Q: How does a binder hold on to a stretch of beta sheet and its neighbouring helix, where greasy side chains that favor burial lie among polar groups that need hydrogen bonds? That is the problem facing this nanobody against the UPF0237 protein PAE3582.

The target sequence is: MELAVVSVLGADRVGIVAGISSVLAKHNVNIVDISQTVVQNIFSMVMIVDISKADVDISQLRRELEEEGKRLGVMVAVYHIDVFKYMQRI

The starting nanobody is: EVQLVESGGGLVQPGRSLTLSCAASGFTSGVLWMGWYRQAPGKQRELVAAIQGGNTMYADSVKGRFTISRDNAKNSIYLQMNSLRPEDTALYYCAALVLRGNPSPKYWGQGTQVTVSS

Here is the predicted structure of the unmutated complex.
Amino acid sequence: MELAVVSVLGADRVGIVAGISSVLAKHNVNIVDISQTVVQNIFSMVMIVDISKADVDISQLRRELEEEGKRLGVMVAVYHIDVFKYMQRI
Amino acid sequence: EVQLVESGGGLVQPGRSLTLSCAASGFTSGVLWMGWYRQAPGKQRELVAAIQGGNTMYADSVKGRFTISRDNAKNSIYLQMNSLRPEDTALYYCAALVLRGNPSPKYWGQGTQVTVSS
């Protein structure tokens, strides 16, 4: 299992989750976990996704998710989970 | 445990500048985004500025006047506030979303007061 993190932040509007999930589904990326919140019209969502069977590499997936984010008016960041394995603080 | 400590608030005259700092510690997982919120008396907390992966977002009311920045070496974010107005008076909070389980927790600092008055 190869995991990535999709982090979304921006103005809350209809269709954010649907749009992001559609790009993931197009590339055979399974959503393992999802967490979201809305505070004062600001949408924040974190998805843990399985890219082990994706038909594109993480760089291409990131580009398409960022493009979809632009259409939806939100910031999207995509990280391979390994980025977080070595970032520990006291 | 993630801890967020704000500093730099104070009383300033309209038109002056102030820089807020937020020092973050205790990262056992990666921070996904950080930002500044503010809450004036009797009003709801609102997002002022956020930074995620090199991209920034600002409330319309502060665009062109406020700048968020991040220093990864110091695990800190800053809010440069120029051309301050009385309506910027509020308690300013640092916030962070950290990758940690489900749901991923959002952390808040204690806040630093900014008062803009003659």
């Amino acid at each position: 299992m190869e995991l990535a993190v999709v982090s979304v932040l921006g103005a809350d509007r209809v269709g954010i989750v649907a749009g992001i999930s559609s790009v993931l589904a197009k590339h055979n990326v399974n959503i393992v976990d999802i967490s979201q919140t809305v505070v004062q019209n600001i949408f924040s969502m974190v998805m843990i996704v399985d890219i082990s069977k994706a038909d594109v590499d993480i760089s291409q997936l990131r580009r398409e998710l960022e493009e979809e984010g632009k259409r939806l008016g939100v910031m999207v960041a995509v990280y391979h989970i390994d980025v977080f394995k070595y970032m520990q603080r006291i | 445990e993630v801890q967020l400590v704000e500093s730099g608030g104070g009383l300033v005259q309209p038109g002056r500048s102030l820089t807020l700092s937020c020092a973050a510690s205790g990262f056992t997982s990666g921070v996904l985004w950080m930002g500044w919120y503010r809450q004036a008396p009797g009003k709801q907390r609102e997002l002022v500025a956020a930074i995620q992966g090199g991209n920034t977002m600002y409330a319309d009311s502060v665009k062109g006047r406020f700048t968020i920045s991040r220093d990864n070496a110091k695990n800190s974010i800053y809010l440069q506030m120029n051309s301050l107005r009385p309506e910027d008076t509020a308690l300013y909070y640092c916030a962070a979303l950290v990758l940690r389980g489900n749901p991923s927790p959002k952390y808040w600092g204690q806040g630093t007061q900014v008062t803009v008055s003659s």

A: It has to cover the hydrocarbon without stranding the polar groups. All structures and outcomes here come from computation, and none from experiment. Each mutation is made on the running best, and numbering runs sequentially along each chain instead of following an antibody scheme.

Q: The first step is Arg100 to Tyr, in the binder's CDR3 loop. The arginine has no steady contact with the target. What happens?

A: It gives a predicted gain and is carried forward. Tyrosine finds no steady partner either, but binder Met57 picks up target Leu9, and binder Pro103 picks up target Ser35 and Gln36. Hydrogen bonds from binder Trp33 and Asn102 to target Ser44 and Asp33, respectively, disappear. The benefit may come from the loop settling differently.

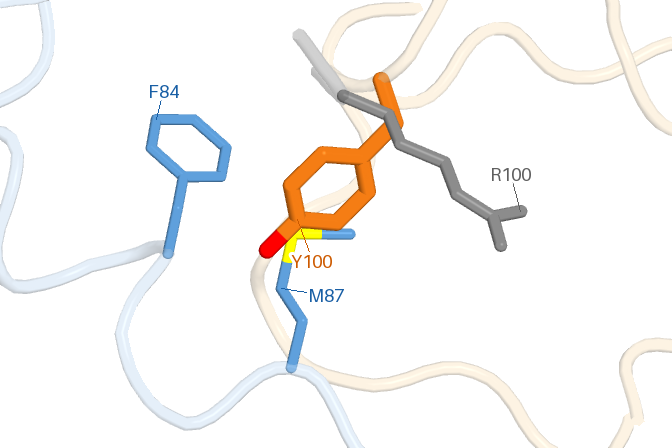
Arg100 to Tyr near target Phe84 and Met87, with the old side chain gray, the new one orange and target residues blue. The close-ups each come from a single predicted structure, whose polar contacts are dashed; only those that persist from model to model count as bonds in the text.

Q: What about Ser29 to Phe in CDR1, where the serine just grazes target Val83?

A: The predicted loss is large, and the complex has no reliable arrangement. There may be too little room for a ring beside the target's helix.

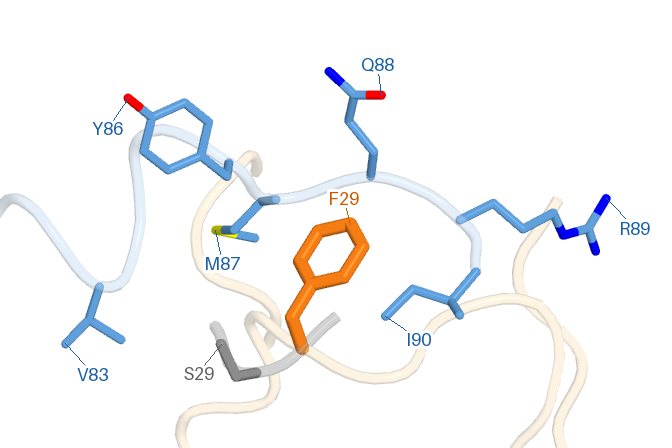
Ser29 to Phe, laid onto the earlier pose, near target Val83, Tyr86 and Met87.

Q: Trp33 in CDR1 rests against target Leu9. How does Trp33 to Asn fare?

A: Computed binding goes down. Asparagine still reaches Leu9, but the binder shifts, gaining contacts with target Tyr79, Ile42 and Gln40 while losing the packing acquired in the first step. The bulky indole probably helps set the binder's orientation.

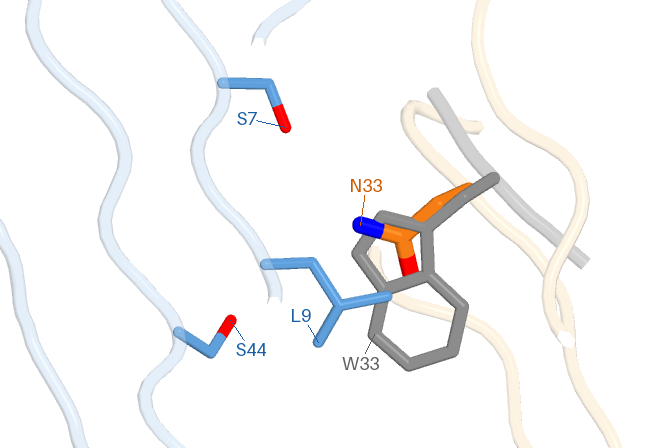
Trp33 to Asn, with target Ser7, Leu9 and Ser44.

Q: And Thr28 to Ile? This CDR1 threonine only brushes target Gln88 and Arg89.

A: Computed binding is about level, so the running best keeps threonine. Isoleucine lies against target Ile90 and forms a backbone-to-backbone hydrogen bond with Gln88, but these contacts at the target's tail seem to add little.

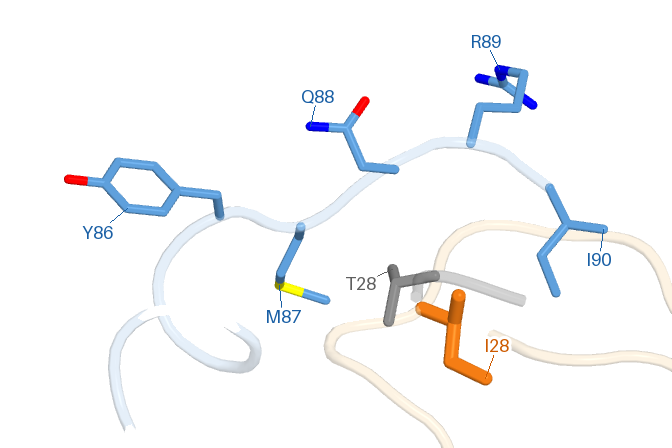
Thr28 to Ile, with target Gln88, Arg89 and Ile90.

Q: What does Trp33 to Phe do, exchanging the ring that lies on target Leu9?

A: It brings a large predicted loss, with no trustworthy placement of the binder. Aromatic character alone appears insufficient, and the size or shape of tryptophan's fused rings may matter.

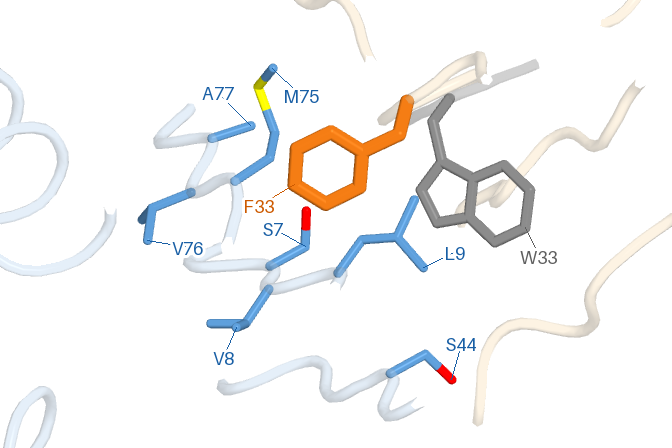
Trp33 to Phe, with target Ser7, Leu9, Ser44 and Met75.

Q: Pro103 in CDR3 nestles against target Ser35, Gln36, Thr37, Ser44 and Met45, and its backbone hydrogen-bonds to Ser44. What follows from Pro103 to Ile?

A: A predicted loss. The pose moves and isoleucine holds no steady contact, although binder Trp33 regains its bond to target Ser44. Proline restricts the backbone, which plausibly shapes the loop to fit these strands.

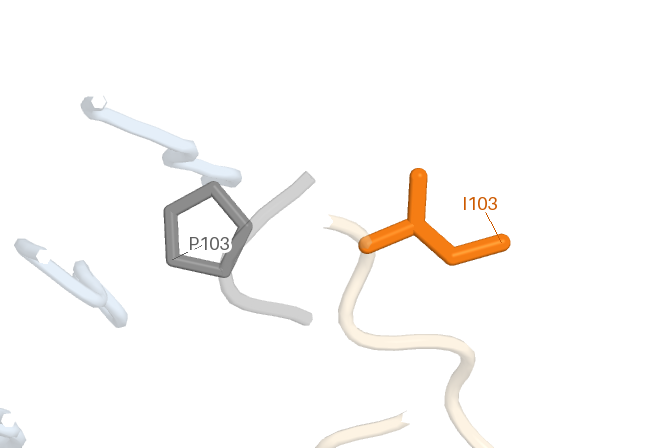
Pro103 to Ile, with the old binder laid onto the new pose and no target residue close enough to draw.

Q: How about Thr28 to Leu, back at the light contact with target Gln88 and Arg89?

A: Computed binding drops sharply, and the docking becomes uncertain. Threonine and isoleucine both branch at the beta carbon, whereas leucine branches farther out, so local loop shape may be the difference.

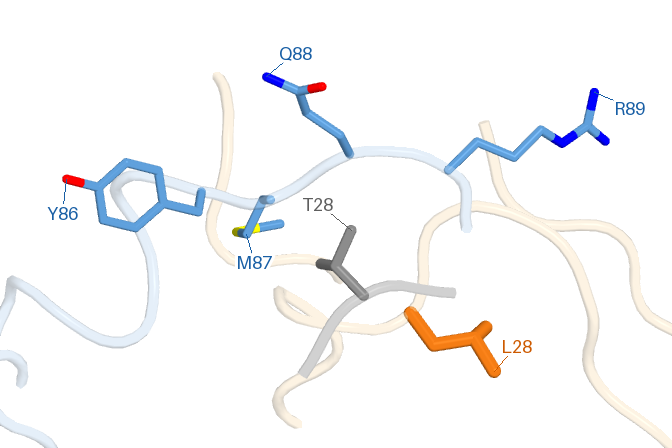
Thr28 to Leu, laid onto the earlier pose, near target Met87, Gln88 and Arg89.

Q: Leu32 in CDR1 sits against target Val46, Tyr79 and Phe84. What comes of Leu32 to Gln?

A: A large predicted loss, with no dependable pose. Glutamine is similar in size, but it would bring an amide into a hydrophobic patch, probably giving up water without good hydrogen bonds in return.

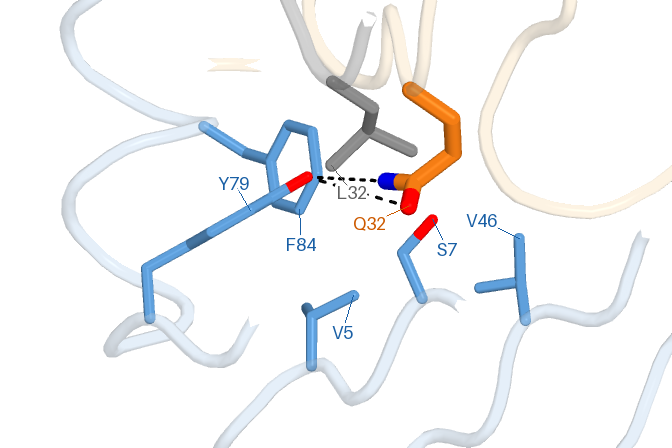
Leu32 to Gln, with target Val46, Tyr79 and Phe84.

Q: And Pro103 to Arg, replacing the proline on the target strands around Gln36 and Ser44?

A: Computed binding falls. Arginine finds no lasting partner, and binder Gln52 loses target Met75, though the bond from binder Trp33 to target Ser44 returns. Greasy and charged replacements both give up the contacts, suggesting that proline's compact ring is what fits.

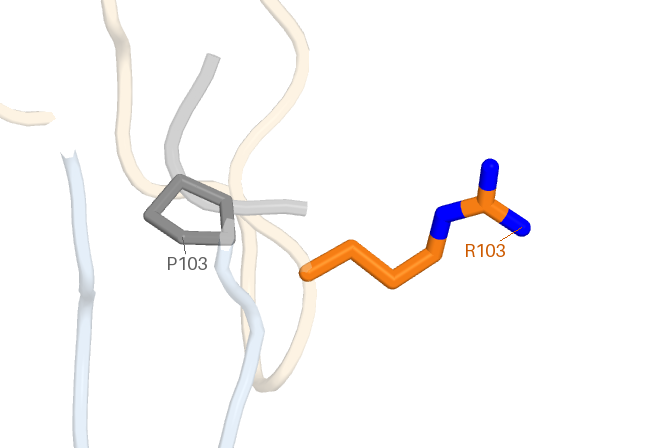
Pro103 to Arg, with the old binder laid onto the new pose and no target residue within drawing range.

Q: Leu97 in CDR3 only skims target Ser44 and Val46. What is the effect of Leu97 to Gly?

A: The predicted loss is large, and the binder cannot be placed with confidence. Such faint contacts don't explain that. Leucine may support the base of CDR3, which glycine would loosen.

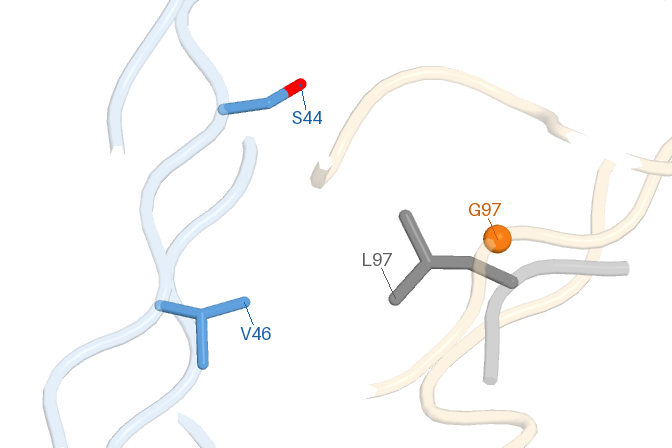
Leu97 to Gly, with target Ser44 and Val46.

Q: What about Trp33 to Met, at the contact with target Leu9?

A: Computed binding goes far down, leaving no convincing pose. Methionine is hydrophobic, but its flexible chain presumably cannot stand in for a broad, rigid ring.

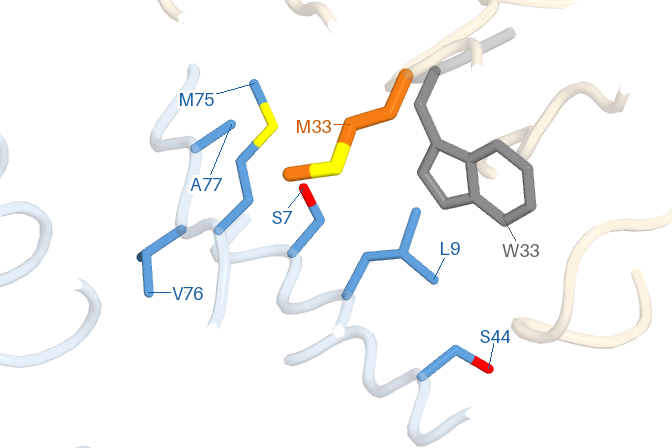
Trp33 to Met, with target Leu9, Ser44 and Met75.

Q: Asn55 in CDR2 leans on target Met75. How does Asn55 to Asp turn out?

A: It is a predicted loss, although the contact with Met75 remains. The shape hardly changes, so the likely cost is a negative charge beside a nonpolar side chain.

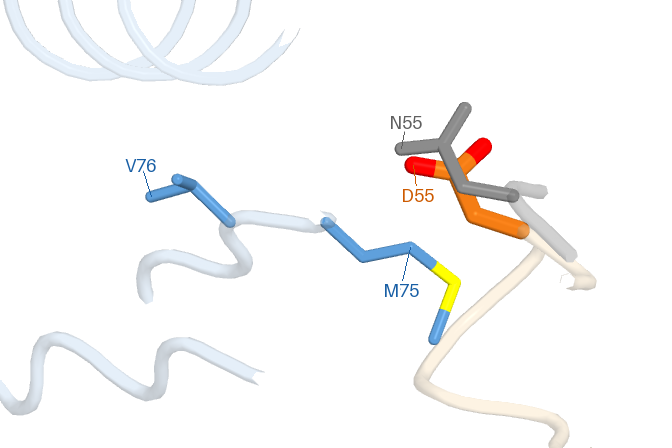
Asn55 to Asp, with target Met75 and Val76.

Q: Gly26 in CDR1 makes no steady target contact. What does Gly26 to Glu do?

A: Computed binding goes down steeply. Glutamate also stays clear of the target, so contacts offer no explanation. Glycine may permit a backbone turn that the loop needs.

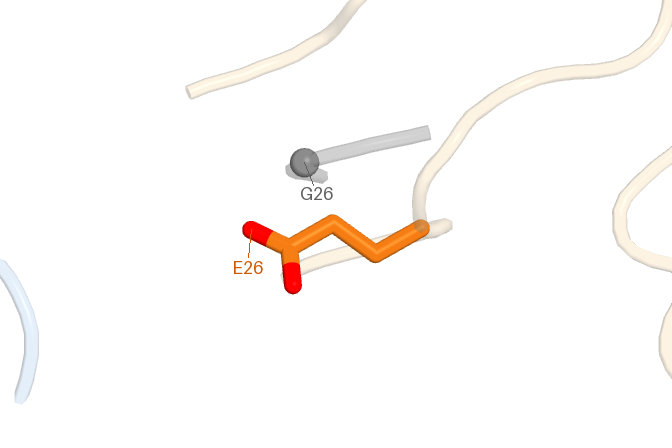
Gly26 to Glu, with the old binder laid onto the new pose and no target residue near enough to show.

Q: And Ser104 to Thr in CDR3, where the serine lightly touches target Thr37?

A: Computed binding goes up, and Thr104 joins Tyr100 in the running best. The contact with Thr37 stays marginal and doesn't account for the gain. A branched side chain might steady the loop beside binder Pro103.

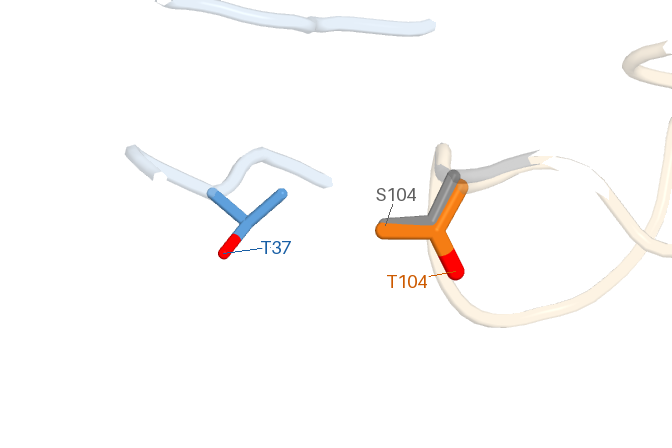
Ser104 to Thr, with target Thr37.

Q: Leu32 to Gly removes the side chain lying on target Val46, Tyr79 and Phe84. What is the result?

A: A large predicted loss. Glycine only grazes Tyr79. Binder Gln52 and Leu99 gain contacts with that tyrosine, and binder Trp33 with target Met75, while Leu99 loses target Val5. Together with the glutamine result, this suggests that the patch needs nonpolar bulk.

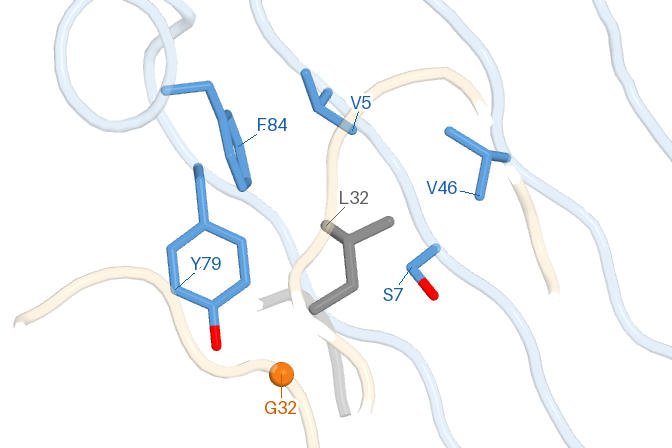
Leu32 to Gly, with target Val46, Tyr79 and Phe84.

Q: Ala50 in CDR2 is just within reach of target Leu9 and Met75. How does Ala50 to Met do?

A: Computed binding falls a long way, and no reliable complex emerges. The longer side chain may crowd binder Trp33 and Met57, which already cover this area.

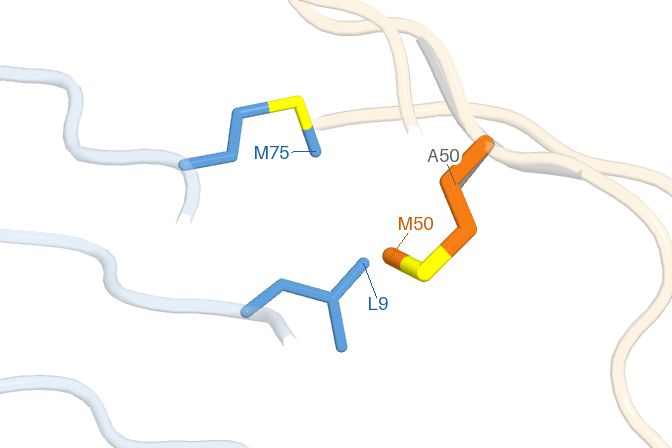
Ala50 to Met, laid onto the earlier pose, near target Leu9 and Met75.

Q: What happens with Trp33 to Val, again opposite target Leu9?

A: That is a large predicted loss, with the pose left uncertain. Every replacement tried is smaller than tryptophan, which points to a need for the whole indole. Why polar asparagine suffers less than the hydrophobic ones is unclear, though its shifted pose may compensate.

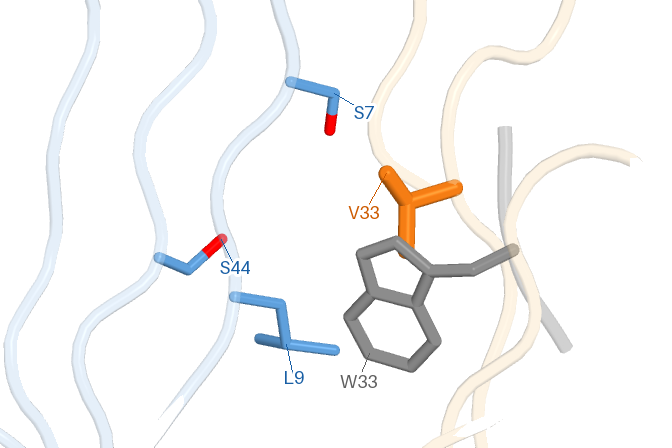
Trp33 to Val, with target Ser7, Leu9 and Ser44.

Q: Leu99 in CDR3 presses against target Val5 and Phe84. What about Leu99 to Asn?

A: Computed binding goes down heavily. Asparagine keeps no steady contact, and binder Gln52 loses a hydrogen bond to target Ser7. New packing of Gln52 on target Tyr79 and of binder Tyr100 on target Val5 doesn't make up for it. A short amide is probably a poor cover for this greasy surface.

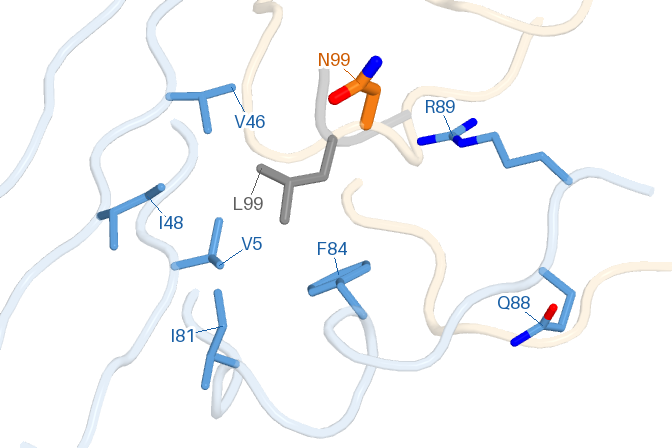
Leu99 to Asn, with target Val5, Val46 and Phe84.

Q: And Tyr100 to Gly, where the CDR3 tyrosine has no steady target partner?

A: This step yields a predicted gain and is kept. Glycine has no steady partner either, but binder Met57 gains packing on target Met75. Since none of the residues tried here grips the target in these designs, the effect is probably indirect, perhaps through how CDR3 bends.

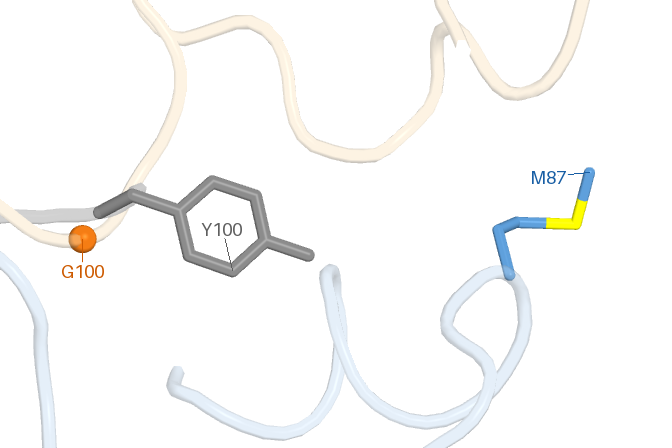
Tyr100 to Gly, with target Met87.

Q: Which design comes out best overall?

A: The one carrying Gly100 and Thr104 in place of the original Arg100 and Ser104. It shows a large predicted gain over the start, and its interface is modelled with confidence.

Its sequence is: EVQLVESGGGLVQPGRSLTLSCAASGFTSGVLWMGWYRQAPGKQRELVAAIQGGNTMYADSVKGRFTISRDNAKNSIYLQMNSLRPEDTALYYCAALVLGGNPTPKYWGQGTQVTVSS

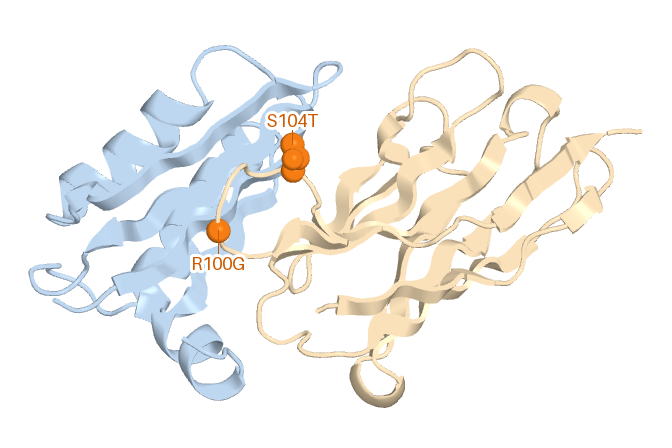
The whole final complex, with the target pale blue, the binder pale orange and side chains that differ from the start as orange spheres.

Q: So what does this target want from a binder?

A: The predictions favor close nonpolar cover: binder Leu32 on target Val46, Tyr79 and Phe84, binder Leu99 on target Val5 and Phe84, and the broad ring of binder Trp33 on target Leu9. They also favor proline at binder position 103, with its backbone bonded to target Ser44, and neutral asparagine over aspartate at 55, beside target Met75. Binder Gln52 hydrogen-bonds to target Ser7, while binder Met57 and Leu47 add packing, though no mutation tests those three.

They disfavor shrinking the hydrophobic anchors or making them polar, adding bulk at binder Ser29 or Ala50, and introducing leucine at 28, glutamate at 26 or glycine at 97. The predicted gains come from CDR3 positions with little or no target contact, so the favored approach is to preserve the anchors and adjust the loop residues beside them.